# Shaping a nanobody against a DUF4258 domain-containing protein

The target is a DUF4258 domain-containing protein: MAAAYARGRKGILYATTLAKVTFTRVEIRASARKHGISDEAMLHAYRNALRYVELEYNGEVQLLVIGTDQTGRLIELVIPADQPPRIIHADELRQKFYSYLR

The starting nanobody, numbered sequentially along its chain: QVQLVESGGGLVQPGGRLRLSCAASGFTSDILLMQWYRQSPGTERELVAAILISDANTDYGDSVKGRFTISRDNAKTTVYLEMNSLKPEDTATYYCSAVIERTRYWGRGTQVTVSS

Co-folded model of the target and the binder:
């Protein structure tokens, strides 16, 4: 059970979204592949997320998912809040987001 | 300066158990994440286990799921790796890693050898 807080704590607001992330298929969009993160790495981080954070970008809510890939590298994923669930961005975790692991 | 010291490695028979420890010292900020990695000669280093220090949320490499358990002490300065049902394929140097602020630190490693 997980949810997104600004500091990466799981919370009630996103419990339903986390259940969907944990148990349902997710589409990987072409934009997610542009930084060279493999589909396998994205799916590992998605299925085994360490932290979820709700972000607002241009007035729209997106879910920042932080996990590791199968080699232990910290990975960030971005999933828009609307349906269907889809990964639109993946990259090595940027330094600005490390504070969310607190 | 940040130091990570692994201990608990050794020689064990297949099916045996070991407990590794990694003690962190010299840090001034909260440890965010601690991980165990392992590497055998001629292979790439692989993730064994990860723990988010604040809430003990964990992740494991596929080859060790169900056999290994990562945990942390109450002071959040030491992590452990309980290794059960050990196989010869688990033979490797095991390294501790910690993320503090935005920097990753590494220990020097401890050898685990599983051999009959």
């Amino acid at each position: 059970m997980a949810a997104a807080y600004a500091r990466g704590r799981k919370g009630i607001l996103y419990a339903t979204t986390l259940a969907k992330v944990t148990f349902t298929r997710v589409e990987i969009r072409a934009s997610a592949r542009k930084h060279g993160i493999s589909d396998e790495a994205m799916l590992h981080a998605y299925r085994n997320a360490l932290r979820y954070v709700e972000l607002e970008y241009n007035g729209e809510v997106q879910l920042l998912v932080i996990g590791t890939d199968q080699t232990g590298r910290l990975i960030e994923l971005v999933i828009p809040a609307d349906q269907p669930p889809r990964i639109i961005h993946a990259d090595e975790l940027r330094q600005k987001f490390y504070s969310y692991l607190r | 300066q940040v130091q990570l010291v692994e201990s608990g490695g050794g020689l064990v028979q297949p099916g045996g158990r070991l407990r590794l420890s990694c003690a962190a010292s010299g840090f001034t900020s909260d440890i965010l994440l601690m991980q165990w990695y392992r590497q055998s000669p001629g292979t790439e280093r692989e993730l064994v286990a990860a723990i988010l220090i604040s809430d003990a949320n964990t992740d494991y490499g596929d080859s060790v799921k169900g056999r290994f358990t990562i945990s942390r002490d109450n002071a959040k300065t030491t992590v452990y790796l309980e290794m059960n049902s050990l196989k010869p394929e688990d033979t490797a140097t095991y390294y501790c890693s910690a993320v503090i602020e935005r920097t990753r630190y590494w220990g020097r490693g401890t050898q685990v050898t599983v051999s009959s």

Every structure and outcome here is computed rather than measured, with each effect judged by comparing predicted interfaces.

## CDR2 and its neighboring loops

D55K reverses the charge of binder Asp55, which forms a salt bridge with target Arg51. The variant ranks worse than the starting design, our initial baseline, and cannot be placed reliably on the target. The likely cause is that a lysine facing an arginine turns attraction into repulsion.

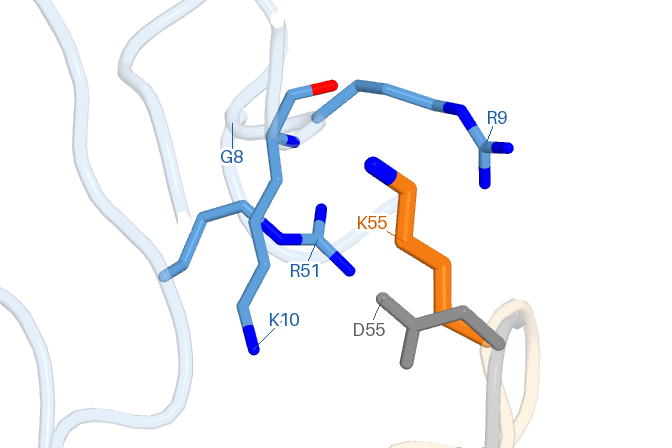
D55K overlaid on the baseline pose near target Lys10 and Arg51, with the old side chain gray, the new one orange and target residues blue. Only one of the repeated predictions is pictured each time, with dashes for its possible hydrogen bonds; only those that persist from model to model count as bonds in the text.

In L33W+T58V+E101D+R102S, binder Leu33 starts out against target Leu74, and binder Arg102 against target Gln95. The binder's Thr58 only grazes target Leu50, as its Glu101 does target Tyr98 and Arg102. The calculation disfavors the combination and finds no convincing pose. Tryptophan may be too bulky beside Leu74, though the other mutations could also contribute.

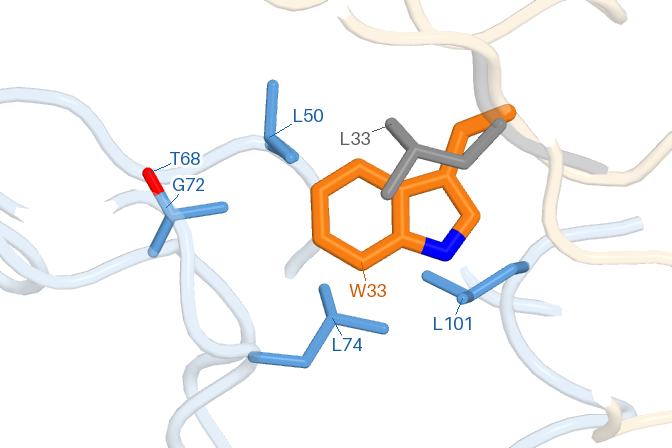
L33W overlaid on the baseline pose among target Leu50, Leu74 and Leu101.

D30Y+L32F+L52I+D59E alters two binder leucines: Leu32 rests on target Tyr98, Leu101 and Arg102, and Leu52 on target Leu50, Arg51 and Leu101. Binder Asp59 hydrogen-bonds to target His44 and Thr68, while Asp30 brushes the target's Arg102. This set is predicted to be damaging, and its placement is uncertain. Most of these swaps preserve chemical character, which suggests that side-chain shape and length matter too.

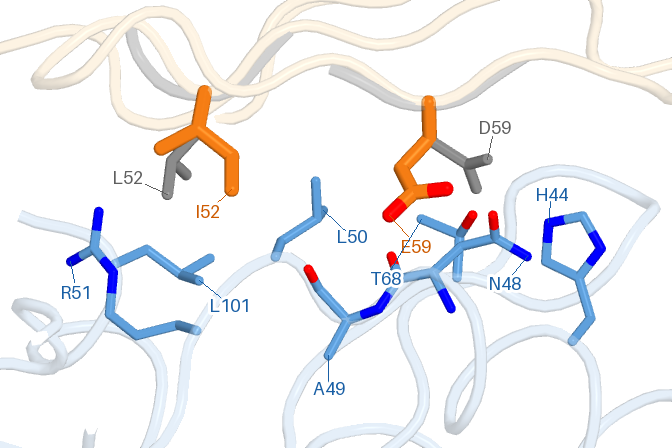
D59E and L52I on the baseline pose, with target His44, Asn48, Leu50, Arg51 and Thr68.

D30Y+S54R+N57Q+R104L changes binder Ser54, which hydrogen-bonds to target Arg51, and binder Asn57, which bonds to the backbone of target Ala49 and Leu50. The binder's Asp30 and Arg104 only skim target Arg102 and Gly72, respectively. The variant ranks worse, with no dependable pose. An arginine beside Arg51 could be repelled, and the longer glutamine could overshoot the backbone that asparagine reaches.

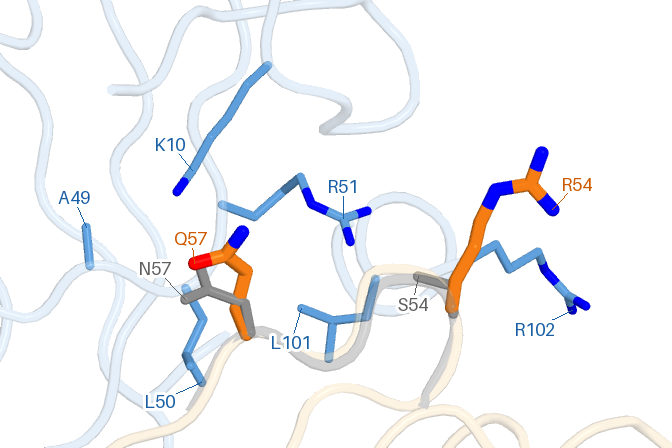
N57Q and S54R on the baseline pose, near target Ala49, Leu50 and Arg51.

L32I+L33G+D55E+V99D involves binder Leu32, Leu33 and Val99, which together cover target Leu74, Tyr98 and Leu101, plus the Asp55 salt bridge to target Arg51. It is disfavored by the calculation, and no clear complex emerges. Removing a side chain and bringing a charge to this hydrophobic patch are both plausible costs.

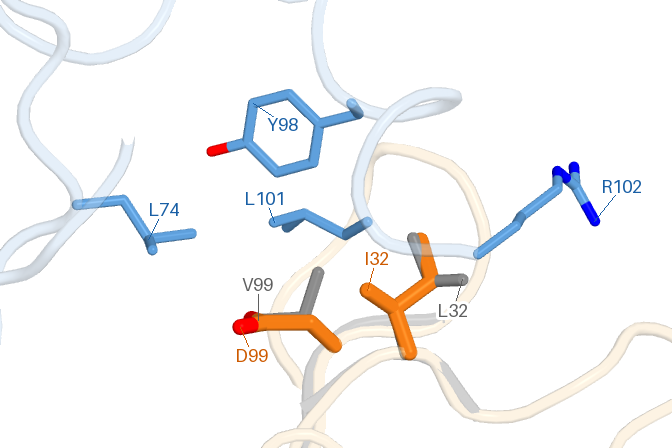
L32I and V99D on the baseline pose, facing target Leu74, Tyr98, Leu101 and Arg102.

D59T replaces the binder aspartate that hydrogen-bonds to target His44 and Thr68 and lies against His44 and Asn48. It ranks better and becomes the baseline. Thr59 hydrogen-bonds to target Asn48 and packs against both that residue and target Leu50. In the binder's framework, Tyr37 gains contact with target Thr71, and Leu47 forms a backbone-to-backbone hydrogen bond with target Gln70. Threonine probably suits this mixed surface because it offers a hydroxyl for the amide and a methyl for the leucine.

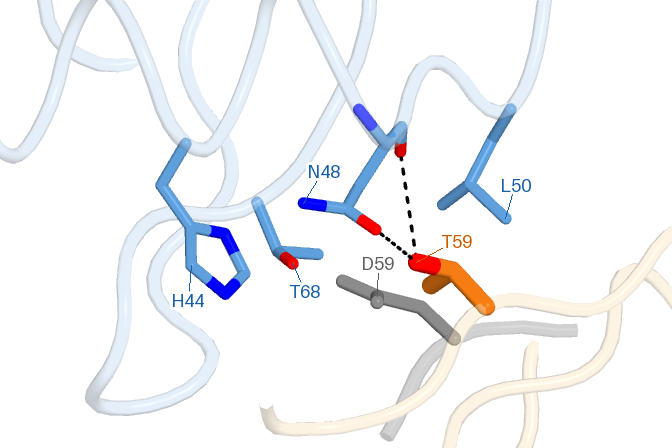
D59T with target His44, Asn48, Leu50 and Thr68.

L32H+L33K+L52N+R102K puts polar residues in place of the binder leucines that cover target Leu50, Arg51, Leu74, Leu101 and Arg102. It also swaps the binder arginine lying against target Gln95. The result ranks far worse and has no reliable pose. Polar groups are costly to bury without partners, which may explain the drop.

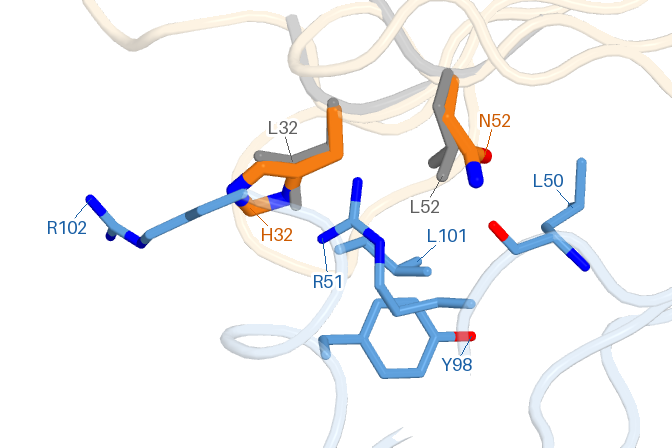
L52N and L32H on the baseline pose, near target Leu50, Arg51, Tyr98 and Leu101.

## CDR3 and the target helix around Tyr98

R102P changes only the binder's Arg102, which leans on target Gln95. The calculation strongly favors it, and it joins D59T in the baseline. The proline itself makes just glancing contact with target Gln95 and Tyr98. Its neighbor, binder Glu101, now packs against target Ser99 and forms a salt bridge with target Arg102. Proline restricts the backbone, so it may hold CDR3 in a shape that presents the glutamate well: a residue can help while touching very little.

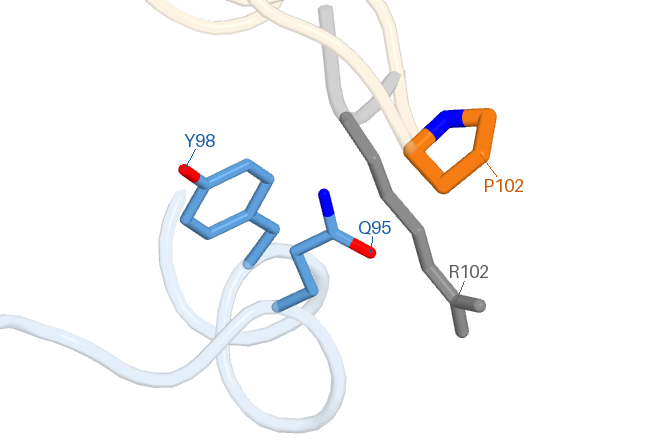
R102P beside target Gln95 and Tyr98.

V99Y enlarges binder Val99, which sits against target Tyr98. This variant ranks worse. The tyrosine reaches target Leu74 as well as Tyr98, and the framework gains contacts with target Thr71. However, binder Ser54 loses its hydrogen bond to the backbone of target Arg102, and binder Glu101 leaves target Ser99. In this setting, accommodating the ring may cost more elsewhere than it gains locally.

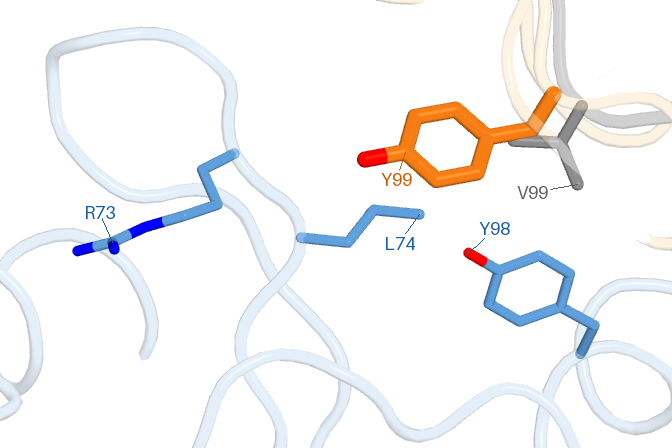
V99Y with target Arg73, Leu74 and Tyr98.

V99P+E101A replaces the same valine on target Tyr98, along with the binder glutamate that touches target Ser99 and pairs with target Arg102. The pair is predicted to be very damaging. Pro99 shifts to target Leu74, while Ala101 lies against target Gln95 and Tyr98 and cannot form the salt bridge. Hydrogen bonds rearrange farther away too, and those to target Asn48 and Gln70 disappear. The missing charge is a likely cost, but a second proline might also distort the loop.

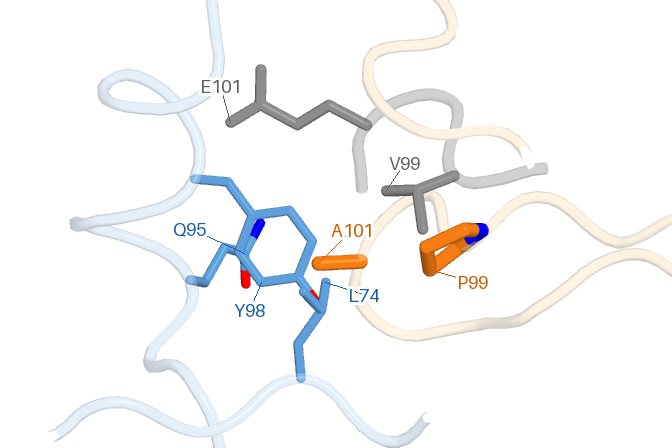
E101A and V99P near target Leu74, Gln95 and Tyr98, with the old binder overlaid on the new pose.

L33N+L52N+N57D+P102Y spans all three loops. Binder Leu33 contacts target Leu74, and binder Leu52 contacts target Leu50, Arg51 and Leu101. The binder's Asn57 bonds to the backbone of target Leu50, and its Pro102 grazes target Gln95 and Tyr98. The variant ranks far worse, leaving the binding geometry unresolved. It gives up both hydrophobic packing and the favored proline, and either loss could matter.

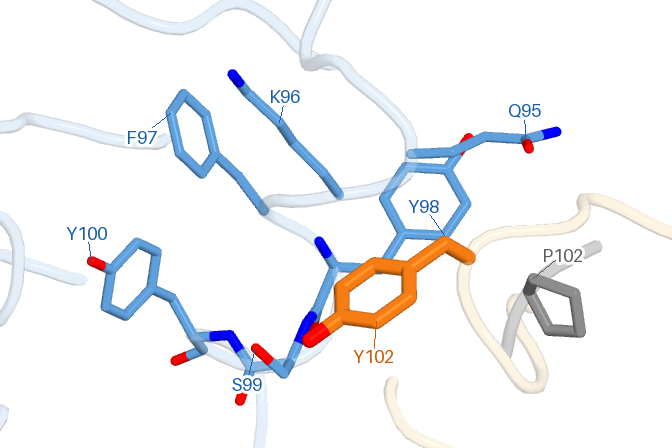
P102Y on the baseline pose, beside the target stretch from Gln95 to Tyr100.

## The surface from Leu50 to Leu74 and Leu101

L52F+S54R+T59D+P102T again changes binder Leu52, on target Leu50, Arg51 and Leu101, and binder Pro102, near target Gln95. It also replaces binder Ser54 and Thr59, which hydrogen-bond to the target's Arg102 backbone and Asn48, respectively. The calculation strongly disfavors it and yields no trustworthy pose. Losing both earlier gains may be explanation enough, and larger side chains near Arg51 could add crowding.

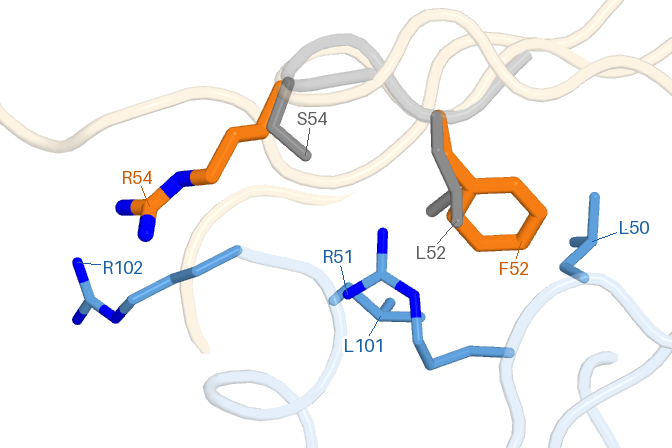
L52F and S54R on the baseline pose, with target Leu50, Arg51, Leu101 and Arg102.

In S29G+D30E+Q35L+V99Y, binder Ser29 and Asp30 have no consistent contact beforehand. Binder Gln35 hydrogen-bonds to the backbone of target Gly72, and binder Val99 rests on target Tyr98. The combination is predicted to be advantageous, and all four mutations enter the baseline.

Glu30, longer than aspartate, forms a salt bridge with target Arg102. Tyr99 packs against target Leu74 and Tyr98 and now also hydrogen-bonds to the Leu74 backbone, while Leu35 scarcely reaches Gly72. Binder Ser54 and Glu101 lose the same contacts as with V99Y alone. Since that single mutation ranks worse, its companions appear to make the difference, perhaps through the salt bridge or by letting the ring settle differently.

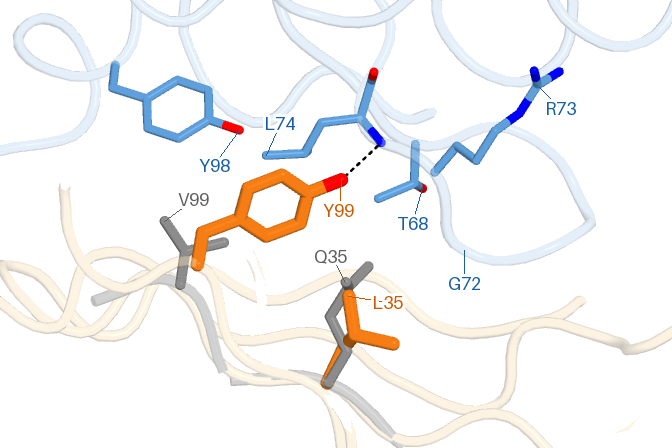
V99Y and Q35L with target Gly72, Arg73, Leu74 and Tyr98.

L33I+A56G reshapes the binder leucine on target Leu74 and trims an alanine that has no steady partner. It ranks better, and both mutations are carried forward. Ile33 touches target Leu101 as well as Leu74, and binder Glu101 gains contact with target Tyr98, although binder Leu52 slips off target Leu50. Isoleucine branches closer to the backbone and may fit between the target leucines more snugly. Glycine could also help by easing the CDR2 turn.

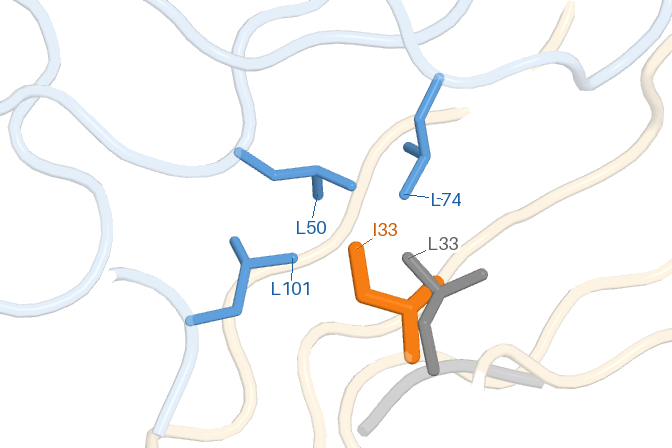
L33I among target Leu50, Leu74 and Leu101.

L32V+R104G shortens binder Leu32, which spans target Tyr98, Leu101 and Arg102. It also removes the side chain of binder Arg104, by now hydrogen-bonded to the backbone of target Gly72. This variant is heavily disfavored by the calculation. Val32 reaches only Leu101, and Gly104 makes no lasting contact. Binder Tyr37 gains contacts with target Thr71 and Gly72, but binder Ile33 loses target Leu101, and binder Leu52 and Ser54 lose target Arg51. Valine may be too short for this patch, though its effect cannot be separated from that of R104G.

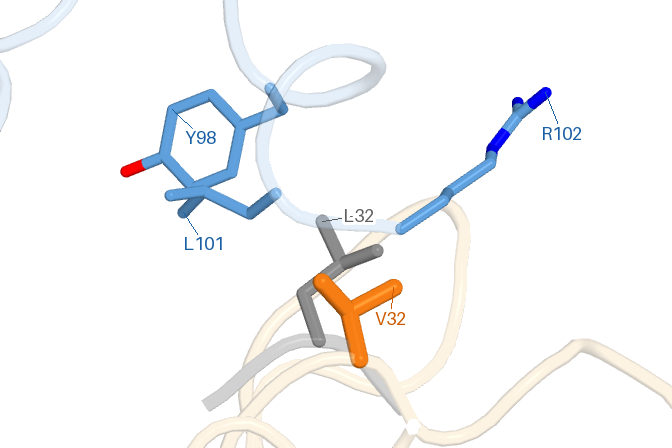
L32V facing target Tyr98, Leu101 and Arg102.

L52W puts a large aromatic side chain where binder Leu52 meets target Arg51 and Leu101. It ranks far worse, and the nanobody no longer has a well-defined position. Tryptophan is also hydrophobic, so the likelier problem is its bulk in a space that accommodates leucine.

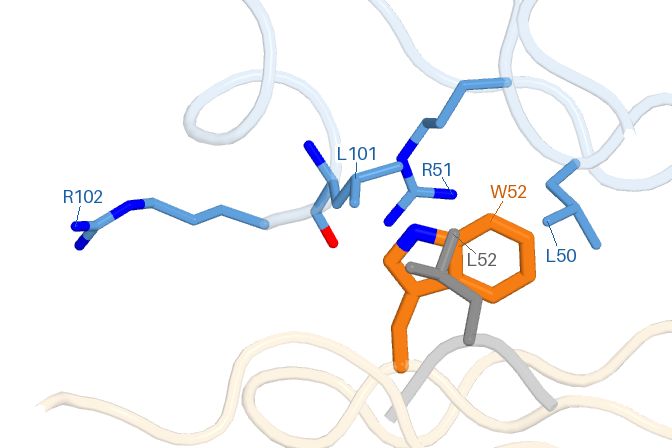
L52W on the baseline pose, with target Leu50, Arg51, Leu101 and Arg102.

L32N exchanges the binder leucine on target Tyr98, Leu101 and Arg102 for a polar residue of similar shape. The mutation is predicted to be severely damaging. Asn32 retains only Leu101, and binder Tyr99 loses its hydrogen bond to the backbone of target Leu74. Position 32 seems to need nonpolar surface as well as reach, and its packing may help keep CDR3 seated.

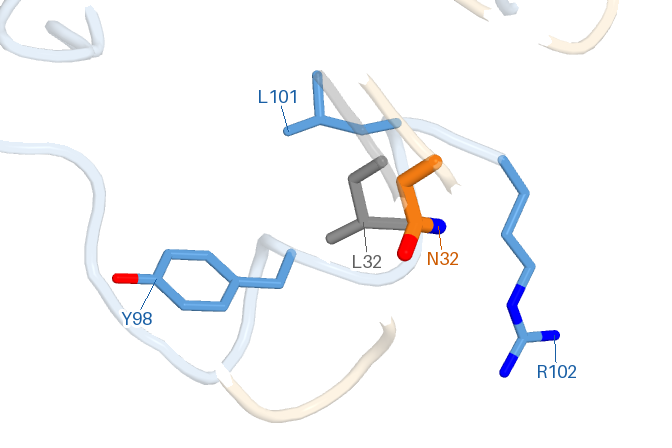
L32N beside target Tyr98, Leu101 and Arg102.

## The whole interface

The best design carries S29G+D30E+L33I+Q35L+A56G+D59T+V99Y+R102P. It ranks far better than the start, and its interface is predicted with confidence.

Its sequence: QVQLVESGGGLVQPGGRLRLSCAASGFTGEILIMLWYRQSPGTERELVAAILISDGNTTYGDSVKGRFTISRDNAKTTVYLEMNSLKPEDTATYYCSAYIEPTRYWGRGTQVTVSS

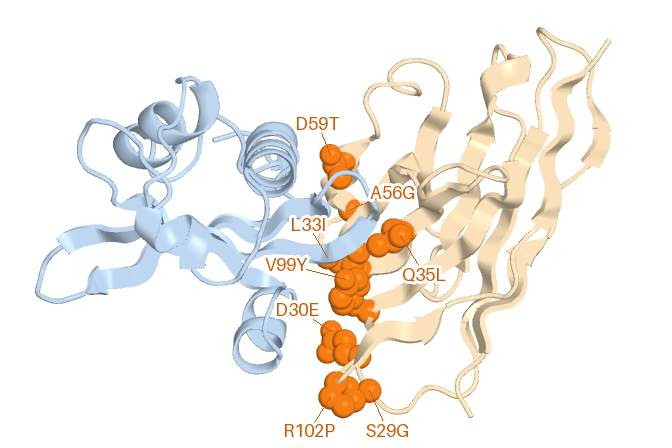
The final complex, with the target pale blue, the binder pale orange and side chains that differ from the start as orange spheres.

The predictions favor a closely fitted hydrophobic center over target Leu74, Tyr98 and Leu101. Medium-sized aliphatic side chains supply it, namely binder Leu32, Ile33 and Leu52. Binder Tyr99 adds packing and a backbone hydrogen bond, but is favored only in the company of other mutations.

Around that center, the preferred design meets the target's arginines with acids: binder Asp55 pairs with target Arg51, and binder Glu101 with target Arg102, against which binder Glu30 also packs. Small polar residues at binder positions 54, 57 and 59 hydrogen-bond to target Arg51, the Leu50 backbone and Asn48, respectively. The binder's Arg45, Leu47 and Arg104 hold the target backbone from Gln70 to Gly72. The clearest individual gains are threonine at binder position 59 and, above all, proline at 102.

Single mutations in the binder argue against lysine at 55, tryptophan at 52 and asparagine at 32. With less certainty, the combined variants also warn against shrinking the central hydrophobic residues, making them polar or removing the acid at binder position 101.